# Reshaping a nanobody interface with an Aha1-like protein

The target is the Activator of Hsp90 ATPase homologue 1/2-like C-terminal domain-containing protein from Actinomycetes.

Target sequence: MIMSVPEASQDRIEREIHIDAPIERVFRLVSEPGWFIGDGDPGKTTTTREGDVFVVEFPPYGRFPILPVKSDAPHHVSFRGGDDPARPLVEGTSTLVEFFLSERDGGTLLRVVESGFAAMYPSAERRASALEGNIEGWEMQLAFAKRDAEGGRGE

Starting nanobody, numbered sequentially along the chain: QVQLVESGGGLVQAGGSLRLSCAASGFTSDLAIMAWFRRAPGKEREFVAAINLDTGDTFYTDSVKGRFTISRDHAKNTVSLQMNSLRPEDTAVYYCAAAPDRYRPKPELDYWGQGTRVTVSA

The two are predicted to dock like this:
Amino acid sequence: MIMSVPEASQDRIEREIHIDAPIERVFRLVSEPGWFIGDGDPGKTTTTREGDVFVVEFPPYGRFPILPVKSDAPHHVSFRGGDDPARPLVEGTSTLVEFFLSERDGGTLLRVVESGFAAMYPSAERRASALEGNIEGWEMQLAFAKRDAEGGRGE
Amino acid sequence: QVQLVESGGGLVQAGGSLRLSCAASGFTSDLAIMAWFRRAPGKEREFVAAINLDTGDTFYTDSVKGRFTISRDHAKNTVSLQMNSLRPEDTAVYYCAAAPDRYRPKPELDYWGQGTRVTVSA
């Protein structure tokens, strides 16, 4: 077996988190279009629907179009995410964001894969910055998903 | 290397106007977002206005809509904030902020200026 071109494989982010909640509950949370845009406070964003596209407004960062792609409850859901609502959500103007869920140790293993950075950011410098920022962002968003699915108990 | 420098702050009477500018230097890539934030005495820093340099979209906090206008001066690599009909509650240190890329999951701006003081007297 021969491995694929390394440049394509360096084009993605993968992160995961274990959540002490039933898979169906986690799936409902991560299947909401654009749930991963924000700072953990739903009062900071506004979501509107424009045809099949959901536009999440998050000042000062911008308006972020999200296109649902696939939903296979409770194990997989995916979206295309872009940075300009005026542009179609295709390869080159968006990344593909996939959430994979499986039952593990009495809870849910939630894994995110975001891909397509090479086509979206042809400049190596801009691409490196986007990858670094999105890695940190996914760590935060997965922690928010864990907090929300587990209900914030401990008080 | 990356530097944002604000200017144009000062003392003005209520109802007056000021124009703030933010000059960016030292960037090796294009900025995607430039924004103004402010911090009033005893308060947290809050969003004021932003412009997306790729799309031209602008955003304003509700309390400044219709009074403040953010714009870019492409000839000087600067962003300006025209502040009209100023009120005492607009008194604050105003900060320019910027990011080279917009990102959906991480809500932080990468670069910040030192700030310029605006005082609006009654």

All structures and binding effects here are computed predictions, not experimental measurements.

## CDR2 and its neighbours

The first mutant changes both aspartate 57 and phenylalanine 59 of the nanobody to asparagine. Asp57 forms a salt bridge with target Arg63, while Phe59 lies across target Glu57, Pro59, Gly62 and Arg63. Predicted binding deteriorates relative to the starting design. Asn57 only grazes target Asp84, and Asn59 skims the surface that the ring covered. Losing either the charge pair or the packing could be responsible, and the starting design remains the current lead.

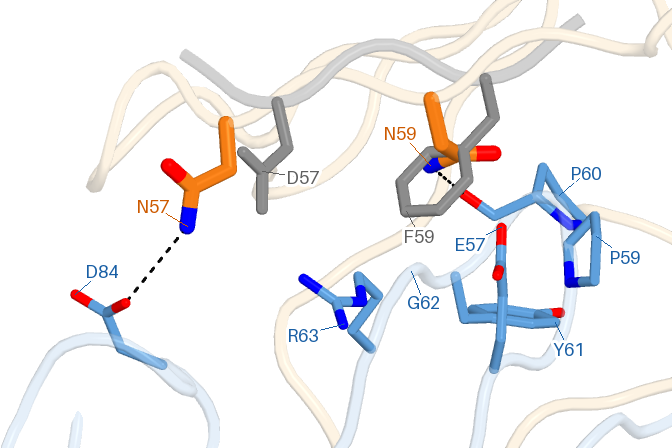
Aspartate 57 and phenylalanine 59 to asparagine beside target Glu57, Pro59, Arg63 and Asp84, with old side chains gray, new ones orange and target residues blue. Only one of the repeated predictions is pictured each time, with dashes for its possible hydrogen bonds; the description keeps to bonds found in a majority of the models.

Next comes aspartate 57 to serine alone, replacing the partner of target Arg63. With this substitution, the prediction is a severe impairment of binding. The mutant cannot be placed reliably on the target, so there are no new contacts to inspect, but the missing salt bridge is the natural suspect.

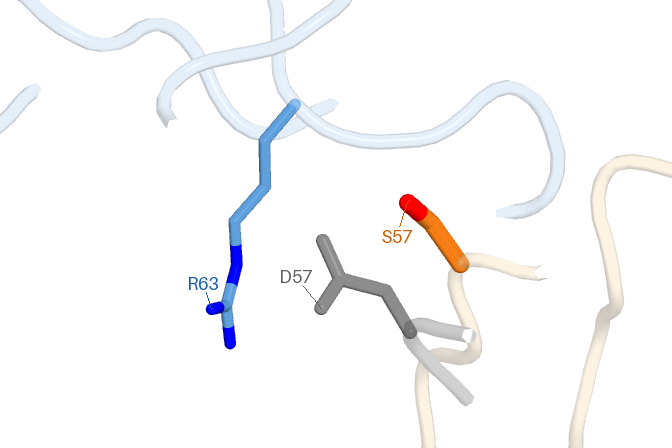
Aspartate 57 to serine, shown with target Arg63.

The third mutant pairs alanine 50 to phenylalanine in CDR2 with arginine 102 to leucine in CDR3. Ala50 rests on target Pro60, and Arg102 holds target Asp83 through a salt bridge and a hydrogen bond to its backbone. Modelled engagement of the target wanes sharply, and no trustworthy pose emerges. Crowding at position 50 and lost polar contacts at 102 are both plausible, but this mutant cannot separate them.

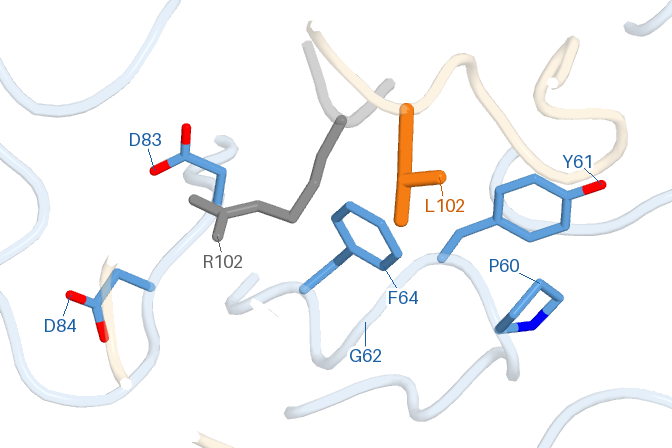
Arginine 102 to leucine, with the mutant laid onto the earlier design's pose near target Tyr61, Phe64 and Asp83.

Phenylalanine 59 to histidine changes just the ring that covers target Glu57, Pro59, Gly62 and Arg63. Binding is predicted to weaken. His59 still meets target Gly62 and Arg63 but lets go of Glu57 and Pro59. As with asparagine, a smaller and more polar side chain probably covers this surface less well.

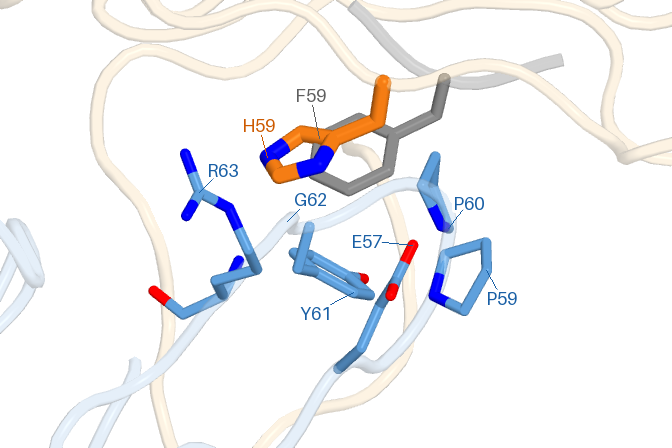
Phenylalanine 59 to histidine against target Glu57, Pro59, Gly62 and Arg63.

## CDR3 and the target segment from Pro60 to Phe64

Proline 105 to threonine alters a CDR3 residue that sits against target Asn134, Gly137 and Trp138, with its backbone hydrogen-bonded to target Gln141. When it is introduced, the computed verdict is a large improvement in binding, and this mutant becomes the current lead.

Thr105 keeps the backbone bond, packs against target Gly137, Trp138 and Gln141, and adds a hydrogen bond to target Asn134. Threonine likely suits this helix because it is about as compact as proline yet can donate a hydrogen bond. Elsewhere, the backbone of binder Thr58 gains a bond to target Arg63, which may contribute, while binder Arg102 loses its salt bridge.

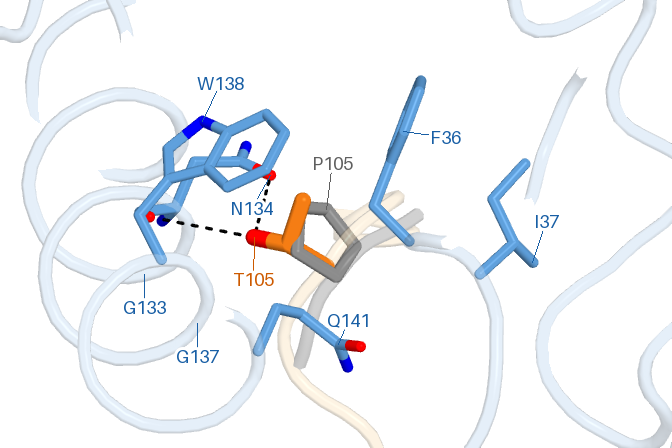
Proline 105 to threonine beside target Asn134, Gly137, Trp138 and Gln141.

On the Thr105 background, aspartate 57 to serine replaces the residue paired with target Arg63. Predicted engagement falls steeply. Ser57 finds no lasting contact, and the neighbouring Thr58 loses its backbone bond to that arginine, although binder Arg102 regains its salt bridge. The same result on two backgrounds suggests that a short, neutral hydroxyl cannot stand in for the carboxylate.

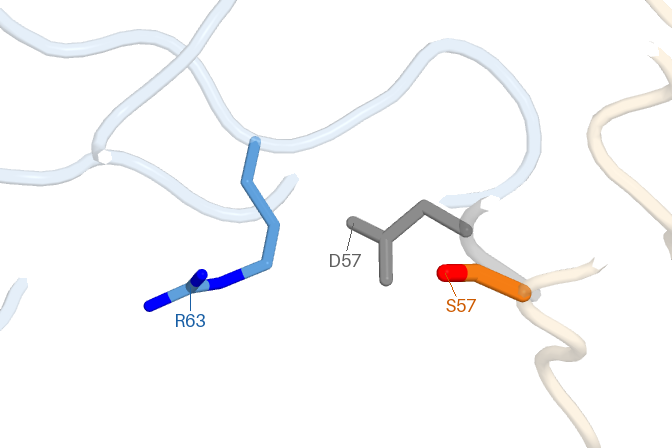
Aspartate 57 to serine opposite target Arg63.

Arginine 104 to isoleucine changes a CDR3 side chain that runs past target Phe64 and Gly81, hydrogen-bonds to Thr95 and forms a salt bridge with Glu114. Computed binding deteriorates. Ile104 settles among target Phe36, Ile37 and Phe64, but that hydrophobic packing apparently does not repay the lost polar contacts. Arginine can serve both parts of this site, with its aliphatic stem and charged tip.

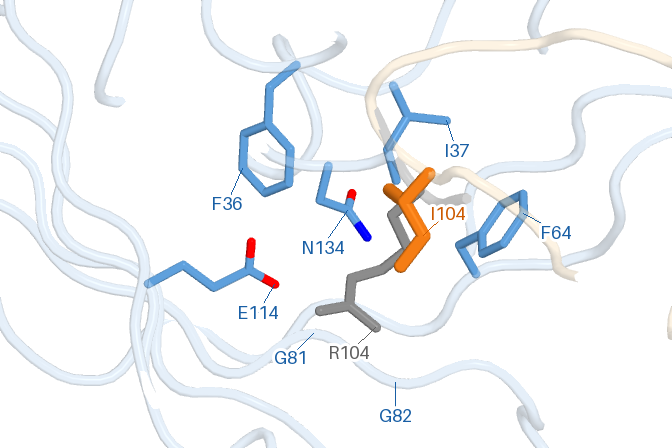
Arginine 104 to isoleucine among target Phe36, Ile37, Phe64 and Glu114.

The next substitution is arginine 102 to phenylalanine. In the current lead, Arg102 leans on target Tyr61 and hydrogen-bonds to the target backbone at Tyr61 and Asp83. With phenylalanine here, binding is expected to suffer. The ring lies against target Tyr61 and Phe64 but has no donors for backbone carbonyls, which probably accounts for the loss.

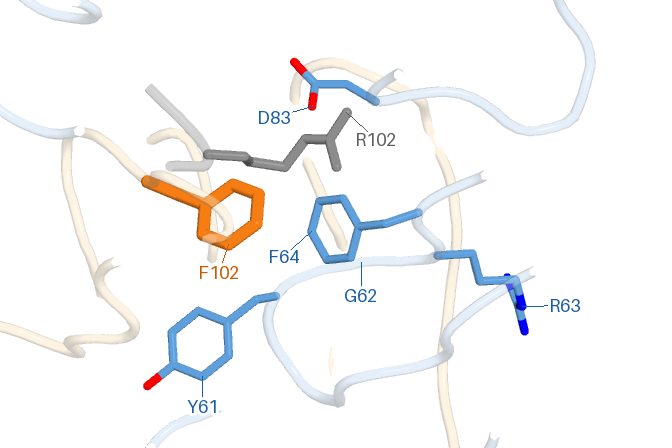
Arginine 102 to phenylalanine near target Tyr61, Phe64 and Asp83.

Leucine 109 to lysine, late in CDR3, replaces a side chain resting on target Pro60 and Tyr61. Engagement wanes in the model. Lys109 makes no persistent contact, and binder Pro107 loses both its packing against target Gly38 and its backbone bond to target Tyr61. The charged side chain presumably prefers solvent to these rings, leaving the adjoining loop less well supported.

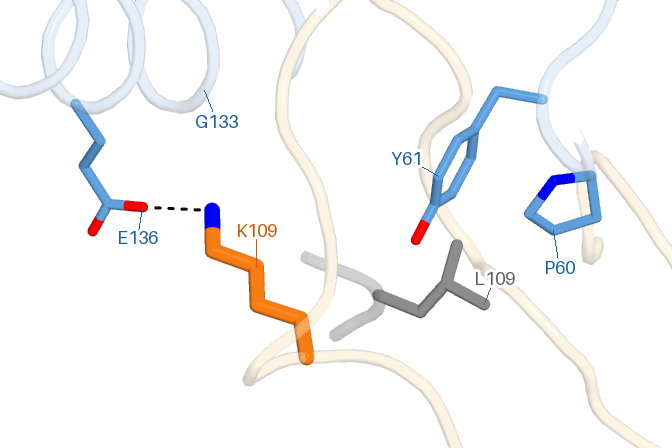
Leucine 109 to lysine, with target Pro60, Tyr61, Gly133 and Glu136.

Lysine 106 to proline changes a CDR3 residue that lies along target Gly133 and Glu136 and forms a salt bridge with the latter. Predicted binding deteriorates greatly. Pro106 contacts target Phe58 and Tyr61 instead, while binder Thr105 loses its bond to target Asn134 and its packing against Trp138. Beyond removing the charge, proline's constrained backbone seems to draw the loop away from the helix.

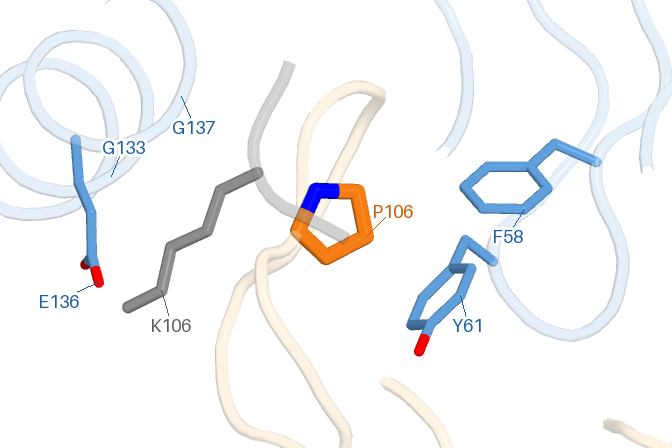
Lysine 106 to proline, with target Phe58, Tyr61, Gly133 and Glu136.

Back in CDR2, alanine 50 to tyrosine replaces the methyl group touching target Pro60. If it is introduced, the computed verdict is a major impairment of binding. Tyr50 itself reaches target Pro60 and Gly62 and bonds to the Arg63 backbone. However, binder Thr58 loses its bond to that arginine, and binder Phe59 comes off target Gly62 and Arg63. The large ring probably displaces its neighbours, a reading that also fits the earlier mutant carrying Phe50.

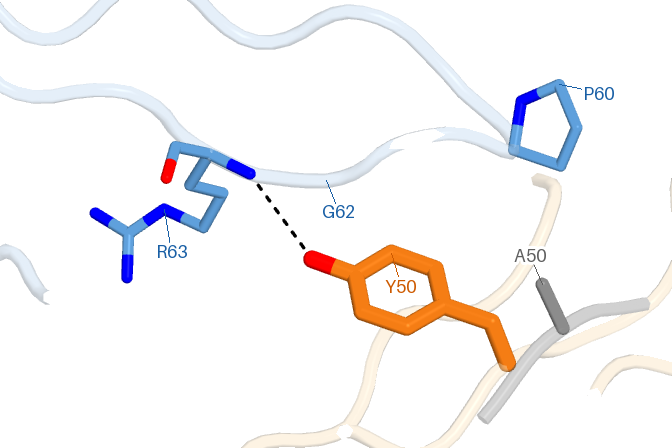
Alanine 50 to tyrosine beside target Pro60, Gly62 and Arg63.

## The Arg126 helix and the Arg63 strand

The next mutant combines alanine 32 to aspartate in CDR1 with tyrosine 103 to asparagine in CDR3. Ala32 has no consistent contact, whereas Tyr103 covers target Ser129, Ala130, Gly133 and Asn134. Predicted engagement intensifies, and both substitutions join Thr105 in the current lead.

Asp32 likewise has no stable partner in this model. Asn103 hydrogen-bonds to target Asn134 as binder Thr105 gives up that bond, and binder Arg102 recovers its salt bridge with target Asp83. These exchanges do not clearly explain the gain, and neither substitution can be credited alone.

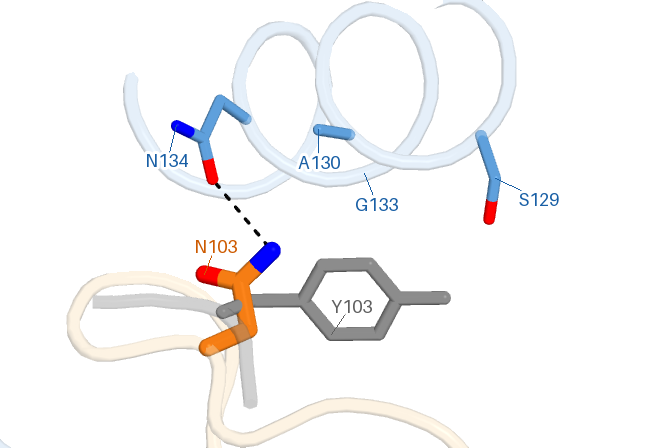
Tyrosine 103 to asparagine along target Ser129, Ala130, Gly133 and Asn134.

Threonine 58 to glutamine alters the CDR2 residue whose backbone bonds to target Arg63. Modelled binding remains comparable, and the current lead keeps threonine. Gln58 has no regular contact with the target, while binder Thr105 regains its bond to target Asn134. The changes may offset each other, or neither bond may be worth much alone.

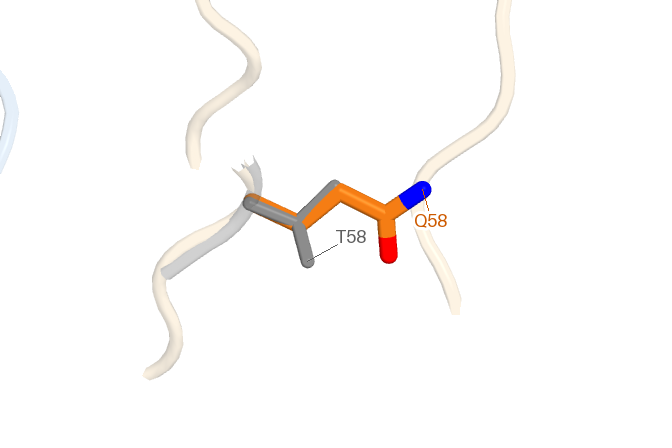
Threonine 58 to glutamine, with no target residue near enough to be drawn.

Aspartate 101 to phenylalanine replaces a CDR3 residue that forms a salt bridge with target Arg126. With this substitution, the prediction is improved binding, and Phe101 is carried into the current lead.

The ring packs against target Tyr121, Arg126, Ser129 and Ala130, and binder Asp32 now takes up the salt bridge with Arg126. The interface thus appears to gain buried surface while still pairing the arginine's charge. Whether Phe101 would help without Asp32 is untested.

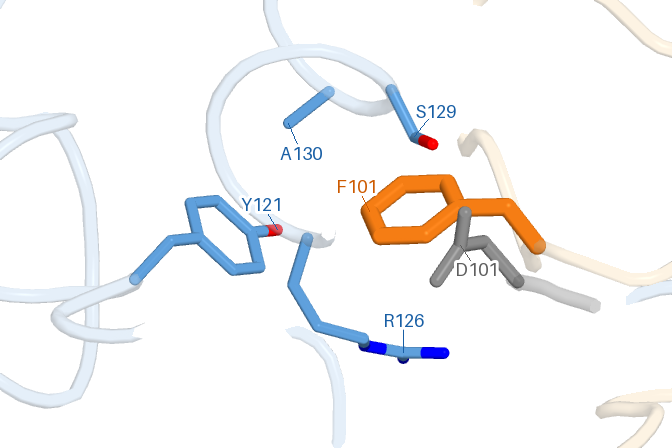
Aspartate 101 to phenylalanine against target Tyr121, Arg126, Ser129 and Ala130.

Aspartate 32 to leucine then comes together with lysine 106 to valine. The old residues form salt bridges with target Arg126 and Glu136, respectively. Computed engagement drops sharply. Leu32 has no settled contact and Val106 touches only target Gly133, although binder Asp54 picks up target Arg126. Both mutants at position 106 lose the Glu136 pairing, which suggests that it matters, but Leu32 may share the cost here.

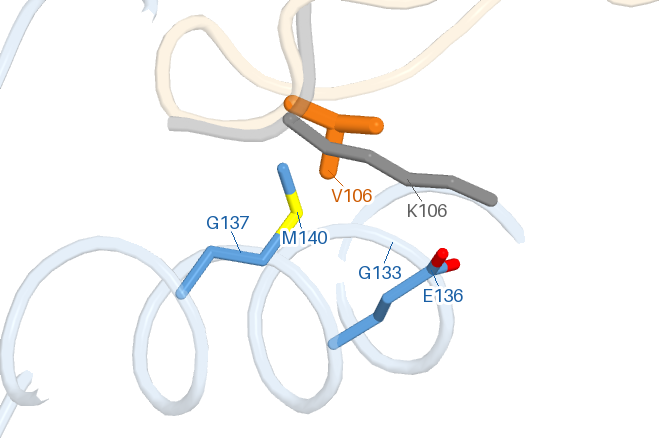
Lysine 106 to valine near target Gly133, Glu136, Gly137 and Met140.

Another mutant joins isoleucine 33 to methionine in CDR1 with arginine 102 to histidine. Ile33 touches target Tyr61, and Arg102 bonds to the target backbone at Tyr61 and Asp83. Binding is predicted to deteriorate severely. Met33 spreads over target Pro60 and Tyr61. His102 keeps the Tyr61 bond and packs against target Tyr61 and Phe64, but no longer reaches Asp83. Binder Asn52 also loses its bond to the backbone of target Pro60. As with Phe102, losing Asp83 is a plausible cause, though the methionine's share is unknown.

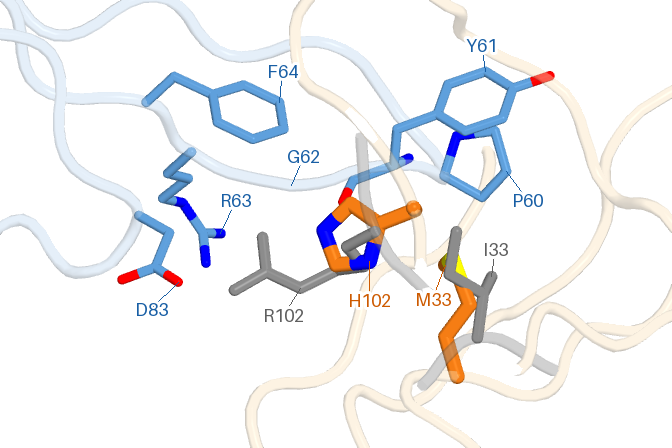
Isoleucine 33 to methionine and arginine 102 to histidine around target Pro60, Tyr61, Phe64 and Asp83.

## The whole interface

The best design carries alanine 32 to aspartate, aspartate 101 to phenylalanine, tyrosine 103 to asparagine and proline 105 to threonine. Its interface is modelled with confidence, and its predicted binding is far better than that of the starting nanobody.

Final sequence: QVQLVESGGGLVQAGGSLRLSCAASGFTSDLDIMAWFRRAPGKEREFVAAINLDTGDTFYTDSVKGRFTISRDHAKNTVSLQMNSLRPEDTAVYYCAAAPFRNRTKPELDYWGQGTRVTVSA

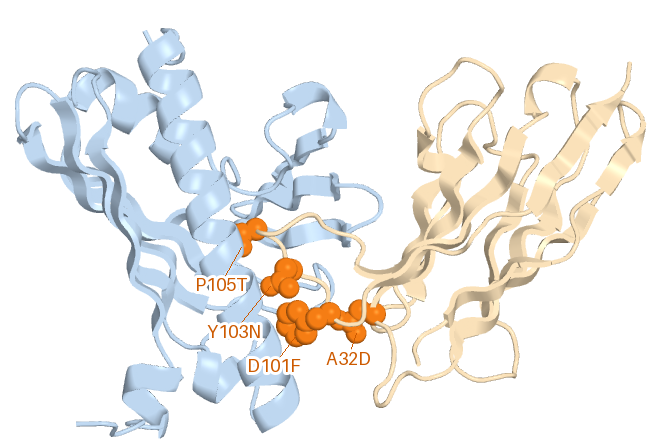
The final complex, with the target pale blue, the binder pale orange and the side chains that differ from the start as orange spheres.

Along the target's helical face, the predictions favor a compact hydrogen-bonding threonine at binder position 105 and a lysine at 106 opposite target Glu136. They favor a phenyl ring at 101, with Asp32 available to pair with target Arg126. Asparagine fits at 103, though its own contribution is unresolved. The nanobody's arginines are best kept: Arg102 to reach the target backbone at Tyr61 and Asp83, and Arg104 to reach target Thr95 and Glu114.

Around target Pro60, Tyr61 and Arg63, the predictions favor a binder with a small residue at 50, a carboxylate at 57, phenylalanine at 59 and hydrophobic leucine at 109, while position 58 tolerates glutamine. They disfavor a bulky ring at 50, proline at 106, lysine at 109 and neutral replacements at 57. Trading a charged contact for packing is generally disfavored too, and in the one case where it is predicted to help, another binder residue takes over the salt bridge.